Binder edits against the RNA-binding protein KhpA

The target is the RNA-binding protein KhpA from Acidobacteriaceae.

Target sequence: MSDERSIPAVGADDTHTLVTQIARALVDHPEAVLVQAVEREECTILRLHVSESDIGKVIGKQGRTAHSLRTILSAVSMKYHHRYTLDIVENNPAPHAVPAPMMSPEPPA

Starting minibinder: SGALLRLFAEIFAAQPGEADDDVYDIFKEAAESGEITKEAVRKRFEANPELKPYADQFEKLYDVFAAHREFLKEVFKELDS

The two are predicted to dock like this:
Amino acid sequence: MSDERSIPAVGADDTHTLVTQIARALVDHPEAVLVQAVEREECTILRLHVSESDIGKVIGKQGRTAHSLRTILSAVSMKYHHRYTLDIVENNPAPHAVPAPMMSPEPPA
Amino acid sequence: SGALLRLFAEIFAAQPGEADDDVYDIFKEAAESGEITKEAVRKRFEANPELKPYADQFEKLYDVFAAHREFLKEVFKELDS
Repeated sequence: MSDERSIPAVGADDTHTLVTQIARALVDHPEAVLVQAVEREECTILRLHVSESDIGKVIGKQGRTAHSLRTILSAVSMKYHHRYTLDIVENNPAPHAVPAPMMSPEPPA
Repeated sequence: SGALLRLFAEIFAAQPGEADDDVYDIFKEAAESGEITKEAVRKRFEANPELKPYADQFEKLYDVFAAHREFLKEVFKELDS
């Protein structure tokens, strides 16, 4: 049995697992899916990370996939009287380019 | 299970691609028949060239919803019965 130093909000484990598994089912790189639960006193923020190439799959056309995920979280929030929100982390490119002399030839901007 | 089915259909139909009307039609017909089986819907995906590449994705998503069925029913209070 896992040792829980902070008690998650009611329904948090089920909610975290559901969002993770839905995202993994939607994407081409399920191994890159990560959901971070940021716990606050009356709010849990689920930060969803996916591969850059998969962001469109979790957002969906016109944002409708993300909206549906948020609808599920809204229903969970109503059931358990605790706010669950979804933050789809859009990839801010951490520069992966190393300042090396033979990096891919890249013309100056 | 109408609200949950609609959410499932919307999650999937909003995926990148040009066949979202066909996805809505498949789930609408399944809902009207009162019968949504993984096998029946997969066959319809495989029969449509634009949806065929997504048949495996459909099954994965179906399996996720099925694995969380009790949780989702409690949260949405399936009022259809």

All structures and changes in binding described here are predictions, not measurements.

The starting design is the first template, the running best against which a candidate is judged. The first candidate is A14G+Q57M+K60R. Binder A14 rests on target R64 and T65 and shares a backbone hydrogen bond with K61, Q57 bonds to the backbone of target L26, and K60 lies against target A25. The set is predicted to be neutral. G14 keeps only the backbone bond, M57 trades its bond for packing, and R60 adds a bond to the A25 backbone, so gains and losses may cancel.

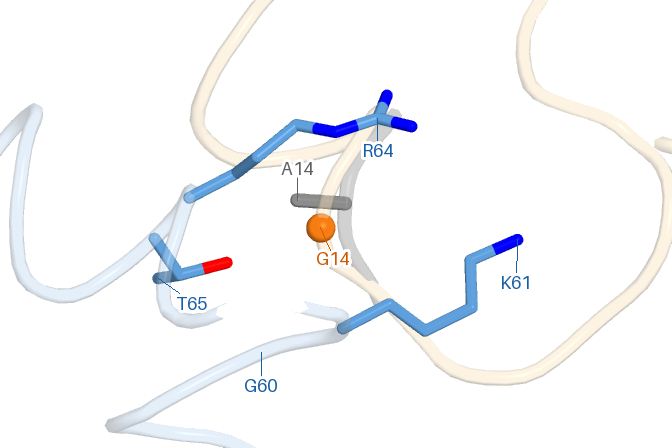
A14G beside target K61, R64 and T65, with the old side chain gray, the new one orange and target residues blue. Only one of the repeated predictions is pictured each time, with dashes for its possible hydrogen bonds; a bond that most other predictions lack is treated as absent in the text.

In A13P+A14Q+F71A+E74Q, two edits fall near target K61 and R64. The others replace F71, nestled among target D14, T15, L18, V76 and Y80, and E74, which forms a salt bridge with target K79. The calculation strongly disfavors this candidate and finds no reliable pose. Proline may distort helix 1, and alanine would leave the F71 site largely empty.

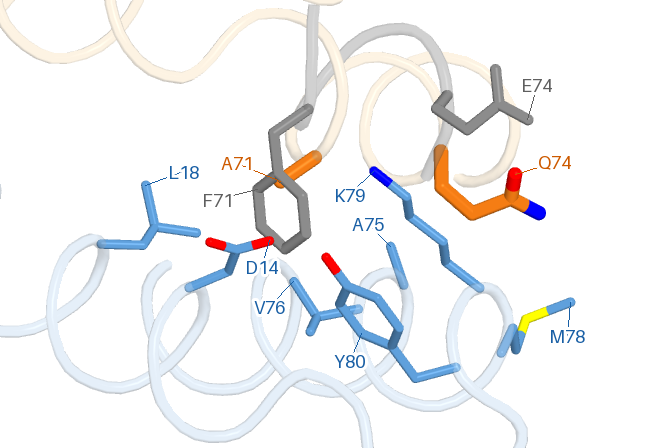
F71A and E74Q with target L18, V76, K79 and Y80.

L7K+E10R+K60H changes L7, which lies on target S68 and T71, E10, which grazes target T65 and S68, and K60 over target A25. It ranks far lower. H60 still meets A25, but K7 and R10 find no lasting partner, and neighboring backbone bonds disappear. Positive charge on helix 1 may be unwelcome near target K61 and R64.

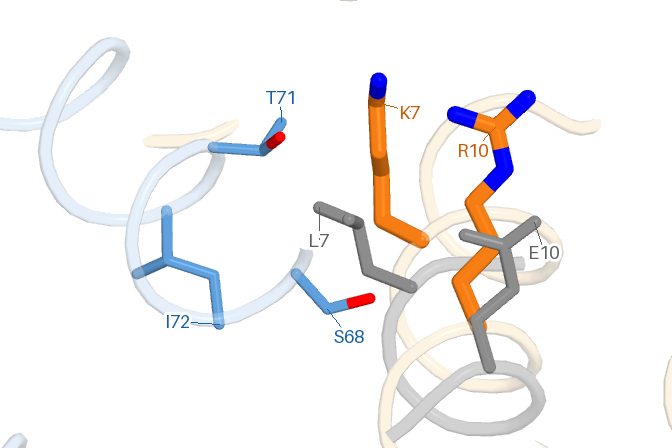
L7K and E10R with target S68, T71 and I72.

L61Q+L72F+V75A+F76A alters the nonpolar face of helix 4, where L61 covers target I22 and A25, L72 meets target L18, and V75 and F76 share the target's I72, A75 and V76. The candidate underperforms in silico. Q61 bonds to the A25 backbone, F72 shifts to I22 and I72, binder A75 meets target T71 and I72, and A76 loses touch. Helix 1 contacts also move, suggesting that the reshaped face seats differently.

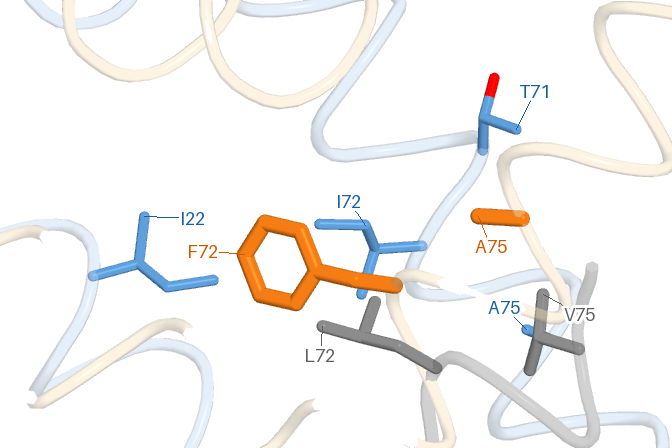
V75A and L72F in an overlay with target I22, T71, I72 and A75.

Next is E10M+Y24K+Q57Y+V64A. Besides the peripheral E10, it replaces Y24 and Q57, which hydrogen-bond to target R64 and L26, and V64, which sits on target Q21 and I22. It is predicted to be highly deleterious. M10 gains target S68, but both bonds go, A64 reaches only Q21, and K24 approaches the target's R64. Charge repulsion and thinner packing could both contribute.

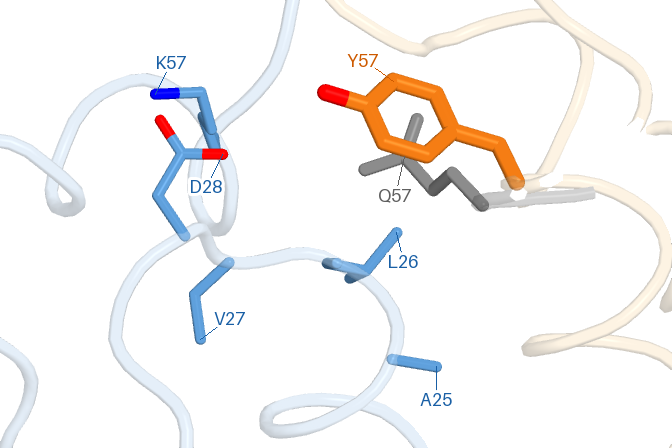
Q57Y near target L26, D28 and K57.

A14G+Y24D+Q57M+K73S revisits the residues on target K61, R64 and L26, and adds K73, which has no stable partner. The ranking is essentially unchanged. G14 keeps its backbone bond and M57 lies against L26, while D24 does not engage R64. The hydrogen bond from Y24 therefore looks dispensable.

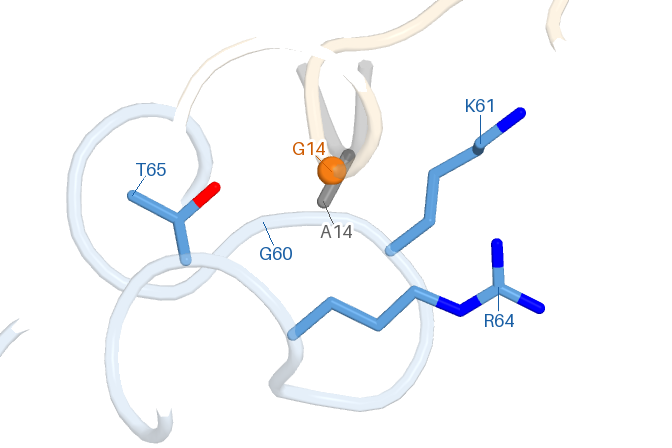
A14G with target G60, K61, R64 and T65.

I11Q+V64S+H68F replaces I11, seated on target L26 and S68 with a backbone bond to T65, along with V64 on target Q21 and I22 and H68 on target T17 and L18. It ranks far below the template, and the complex cannot be modelled with confidence. Putting polar groups at two nonpolar contacts is a plausible cause.

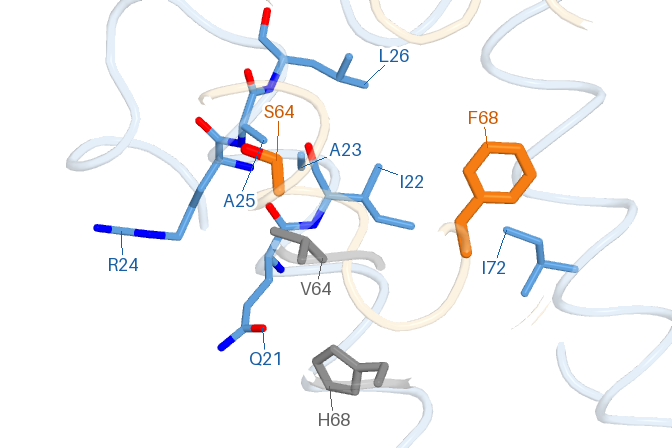
H68F and V64S laid onto the template's pose, near target Q21, I22 and A25.

L7E+I11H+A14G+D20N edits three helix 1 residues lying along the target's K61 to T71 stretch, plus D20, which pairs with target K61. The calculation disfavors it. E7 retains T71, H11 moves to target H67 and S68, and G14 and N20 give up the bonds to K61. Binder Q15 also loses its hydrogen bonds, so the polar replacements probably unseat helix 1.

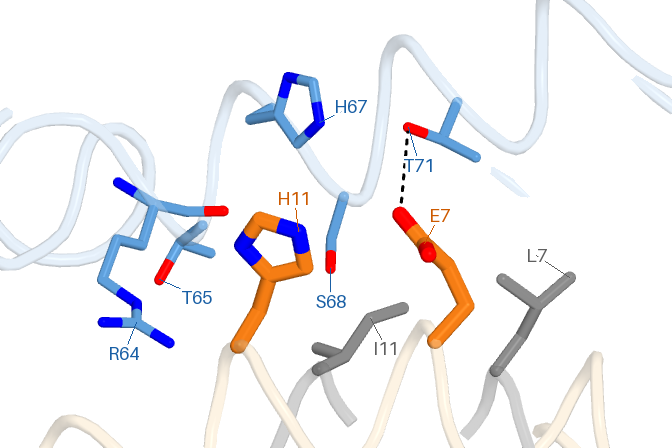
I11H and L7E in an overlay with target H67, S68 and T71.

I11V+H68Y+F71Y+L72A trims the side chain on target L26 and changes three that surround target L18. This candidate underperforms badly in silico. There is no trustworthy pose to explain why, although disturbed packing around L18 is a reasonable guess.

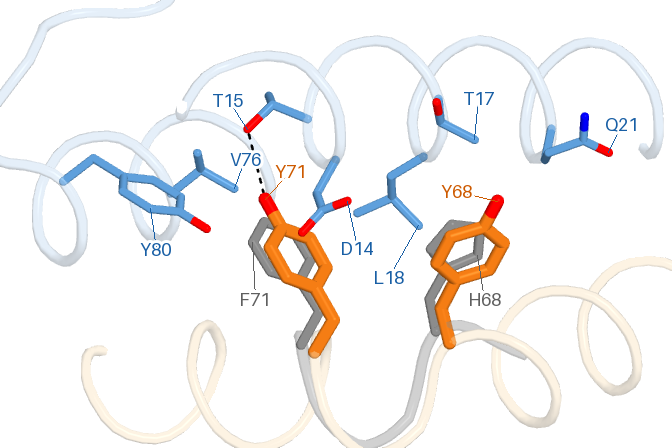
F71Y and H68Y with target T15, T17, L18 and Y80.

D20A+Q57M+E70D+K77A replaces the residues bonded to target K61 and L26, and two without regular contacts. It is predicted to be neutral. A20 loses the salt bridge and M57 again leans on L26, which suggests that the bridge to K61 is not essential.

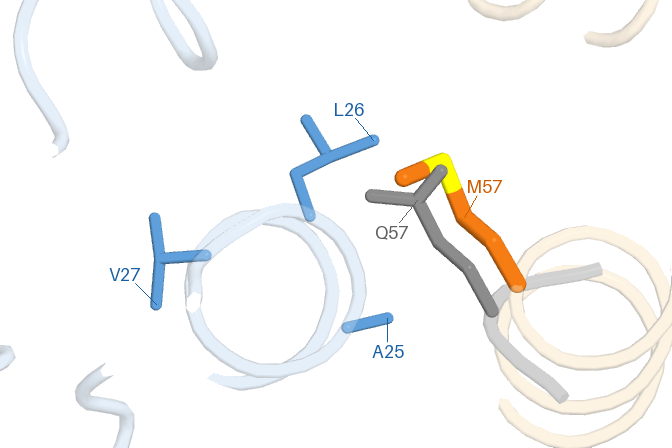
Q57M beside target A25, L26 and V27.

In Q15W+F71D+F76Y, the original Q15 hydrogen-bonds to target T65 and the K57 backbone, F71 fills the site by target L18, and F76 covers target I72 and A75. The candidate ranks much lower. W15 keeps only a contact with target L26, D71 pairs with target K79, and Y76 disengages. A new salt bridge seems poor compensation for the lost bonds and aromatic packing.

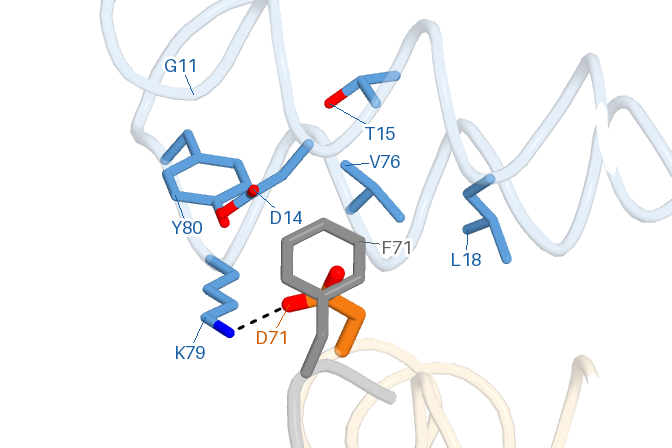
F71D with target L18, V76, K79 and Y80.

L7V+E10G+A14G+K60R shrinks three helix 1 residues facing target R64, T65, S68 and T71, and changes the lysine on target A25. It outperforms the starting design in silico and becomes the template. V7 adds target I72 to its contacts, G14 holds its backbone bond, and R60 bonds to the A25 backbone. Smaller side chains may let helix 1 settle better. Since A14G and K60R were part of a neutral set earlier, L7V or E10G may matter, but neither is isolated.

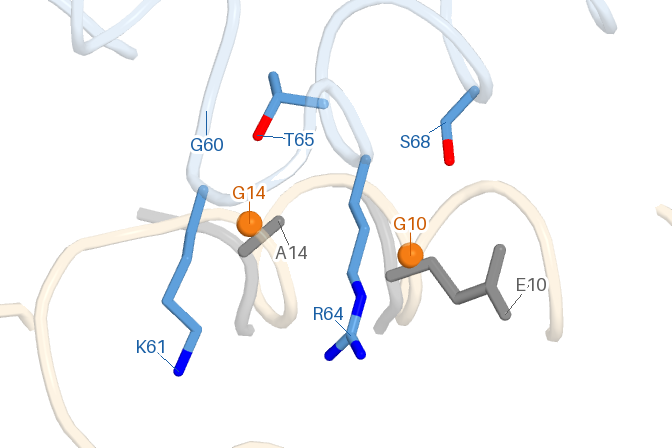
A14G and E10G with target K61, R64, T65 and S68.

Of the residues changed in L5V+D25R+V41L+E74D, only E74 consistently touches the target, through its salt bridge to K79. The set is predicted to be beneficial and is carried forward. D74 preserves the bridge, while binder I11 picks up target I22 and S68 and a few contacts elsewhere lapse. These shifts do not clearly explain the gain.

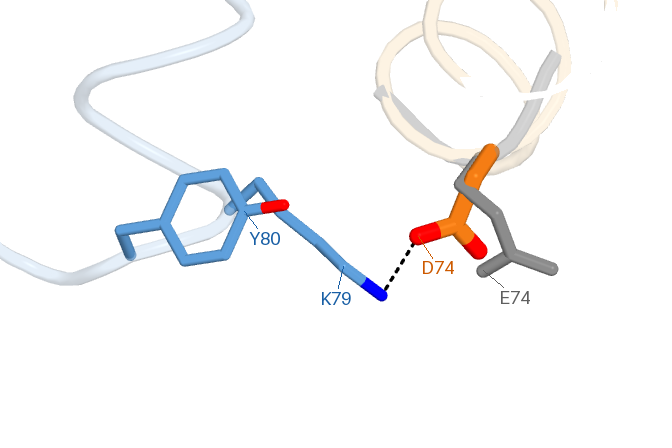
E74D beside target K79 and Y80.

I11V+F65Y+D74N+L79K acts on I11, now against target I22, L26 and S68, and on F65, D74 and L79, which meet target I22, K79 and A75 respectively. It ranks lower. V11 lets go of I22 and S68, Y65 and the new lysine make no stable contact, and N74 replaces the salt bridge with a hydrogen bond. Reduced nonpolar cover over I22 and A75 is a likely cost.

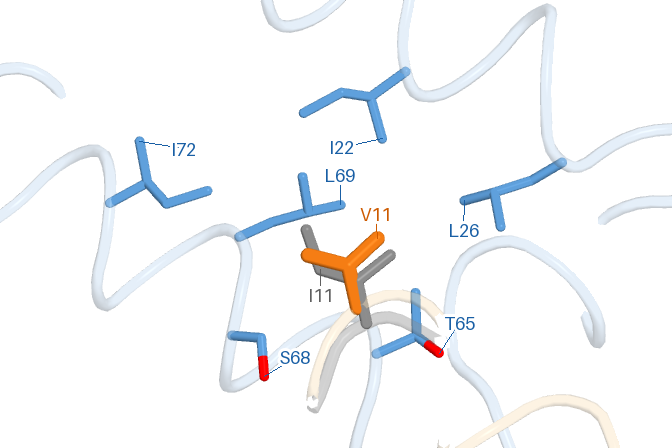
I11V with target I22, L26, T65 and S68.

D20A+S33R+F76L replaces D20, here paired with target R64, the noncontacting S33, and F76 on target I72 and A75. The calculation favors it, making it the new template. A20 rests against R64 and L76 only brushes A75, while binder L72, V75 and E78 gain target I72, K79 and M78 respectively. Removing the bulky ring may let helix 4 fit more closely, though the edits cannot be separated.

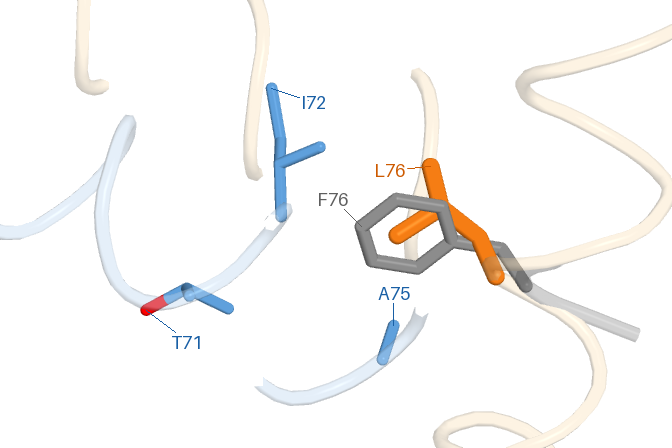
F76L near target T71, I72 and A75.

In Y24K+F71Y+L72M+E78N, the old Y24 skims target R64, F71 occupies its site by target L18, L72 spans L18 and I72, and E78 lies on target M78 and K79. The set is predicted to be deleterious. Y71 gains a hydrogen bond to target T15 but leaves V76, M72 loses I72, N78 loses K79, and K24 has no partner. The new bond apparently does not offset the altered packing.

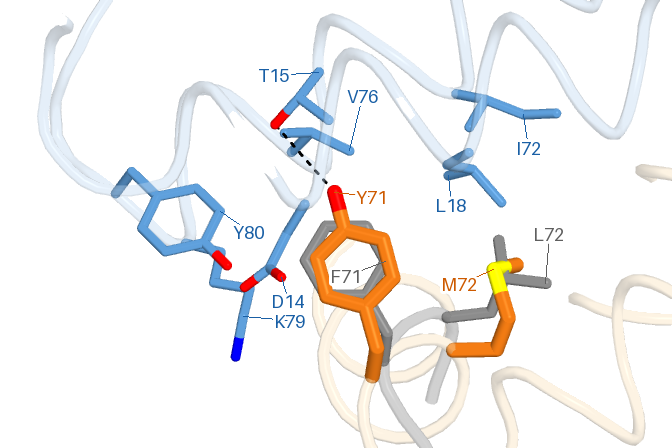
F71Y and L72M with target T15, L18, I72 and V76.

L61Y+V64W+F71K+L72E enlarges two residues on target I22 and puts charges in place of two on target L18. It underperforms severely in silico. The binder adopts another pose, with Y61 and W64 near target E52 and both new charges out of contact. The original site probably cannot accept this combination of bulk and charge.

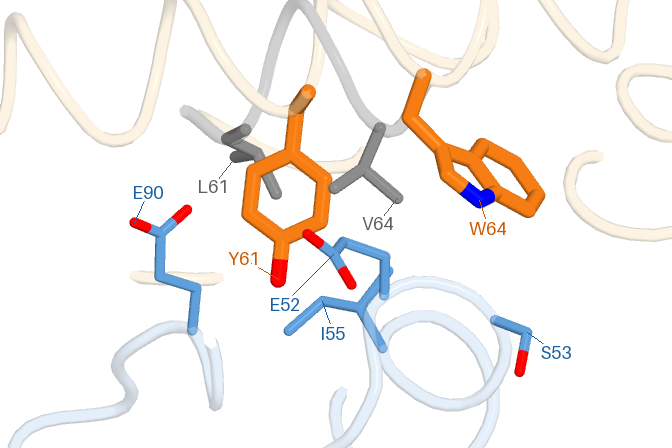
V64W and L61Y in an overlay with target E52, S53 and I55.

R60H+L72K+L79K replaces the arginine bonded to target A25 and the leucines covering target L18, I72 and A75. It is strongly disfavored by the calculation, and no dependable pose emerges. The cost of burying lysines on a nonpolar surface may be responsible.

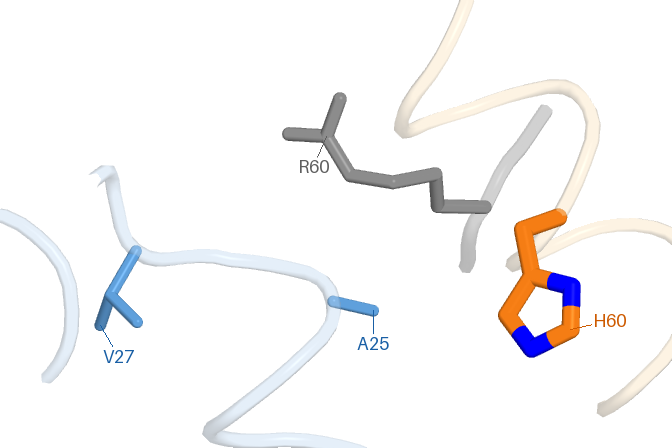
R60H laid onto the template's pose, near target A25 and V27.

The best design carries L5V+L7V+E10G+A14G+D20A+D25R+S33R+V41L+K60R+E74D+F76L. It ranks far above the start, with a confidently predicted interface.

Final sequence: SGALVRVFAGIFAGQPGEAADDVYRIFKEAAERGEITKEALRKRFEANPELKPYADQFERLYDVFAAHREFLKDVLKELDS

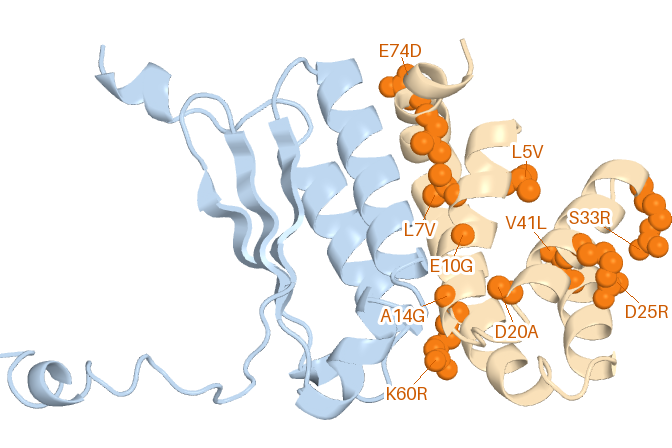
The final complex, with the target pale blue, the binder pale orange and side chains that differ from the start as orange spheres.

The predictions favor a largely nonpolar face on binder helix 4: L61, V64 and F65 on target I22; H68, F71 and L72 around target L18; and V75 and L79 on target A75. Polar contacts border this face, with binder Q57 and R60 bonding to the target backbone at L26 and A25, and an acid at position 74 pairing with target K79. On helix 1, they favor I11 against target I22 and L26, Q15 bonding to target K57 and T65, and the compact combination of V7, G10 and G14. A salt bridge from binder position 20 and a ring at 76 appear unnecessary.

The calculations disfavor sets that put charge at binder positions 7, 71, 72 or 79, shrink I11 or make it polar, replace F71 even with tyrosine, or crowd positions 61 and 64 with large aromatics. Because every candidate combines edits, these preferences for individual positions remain inferences.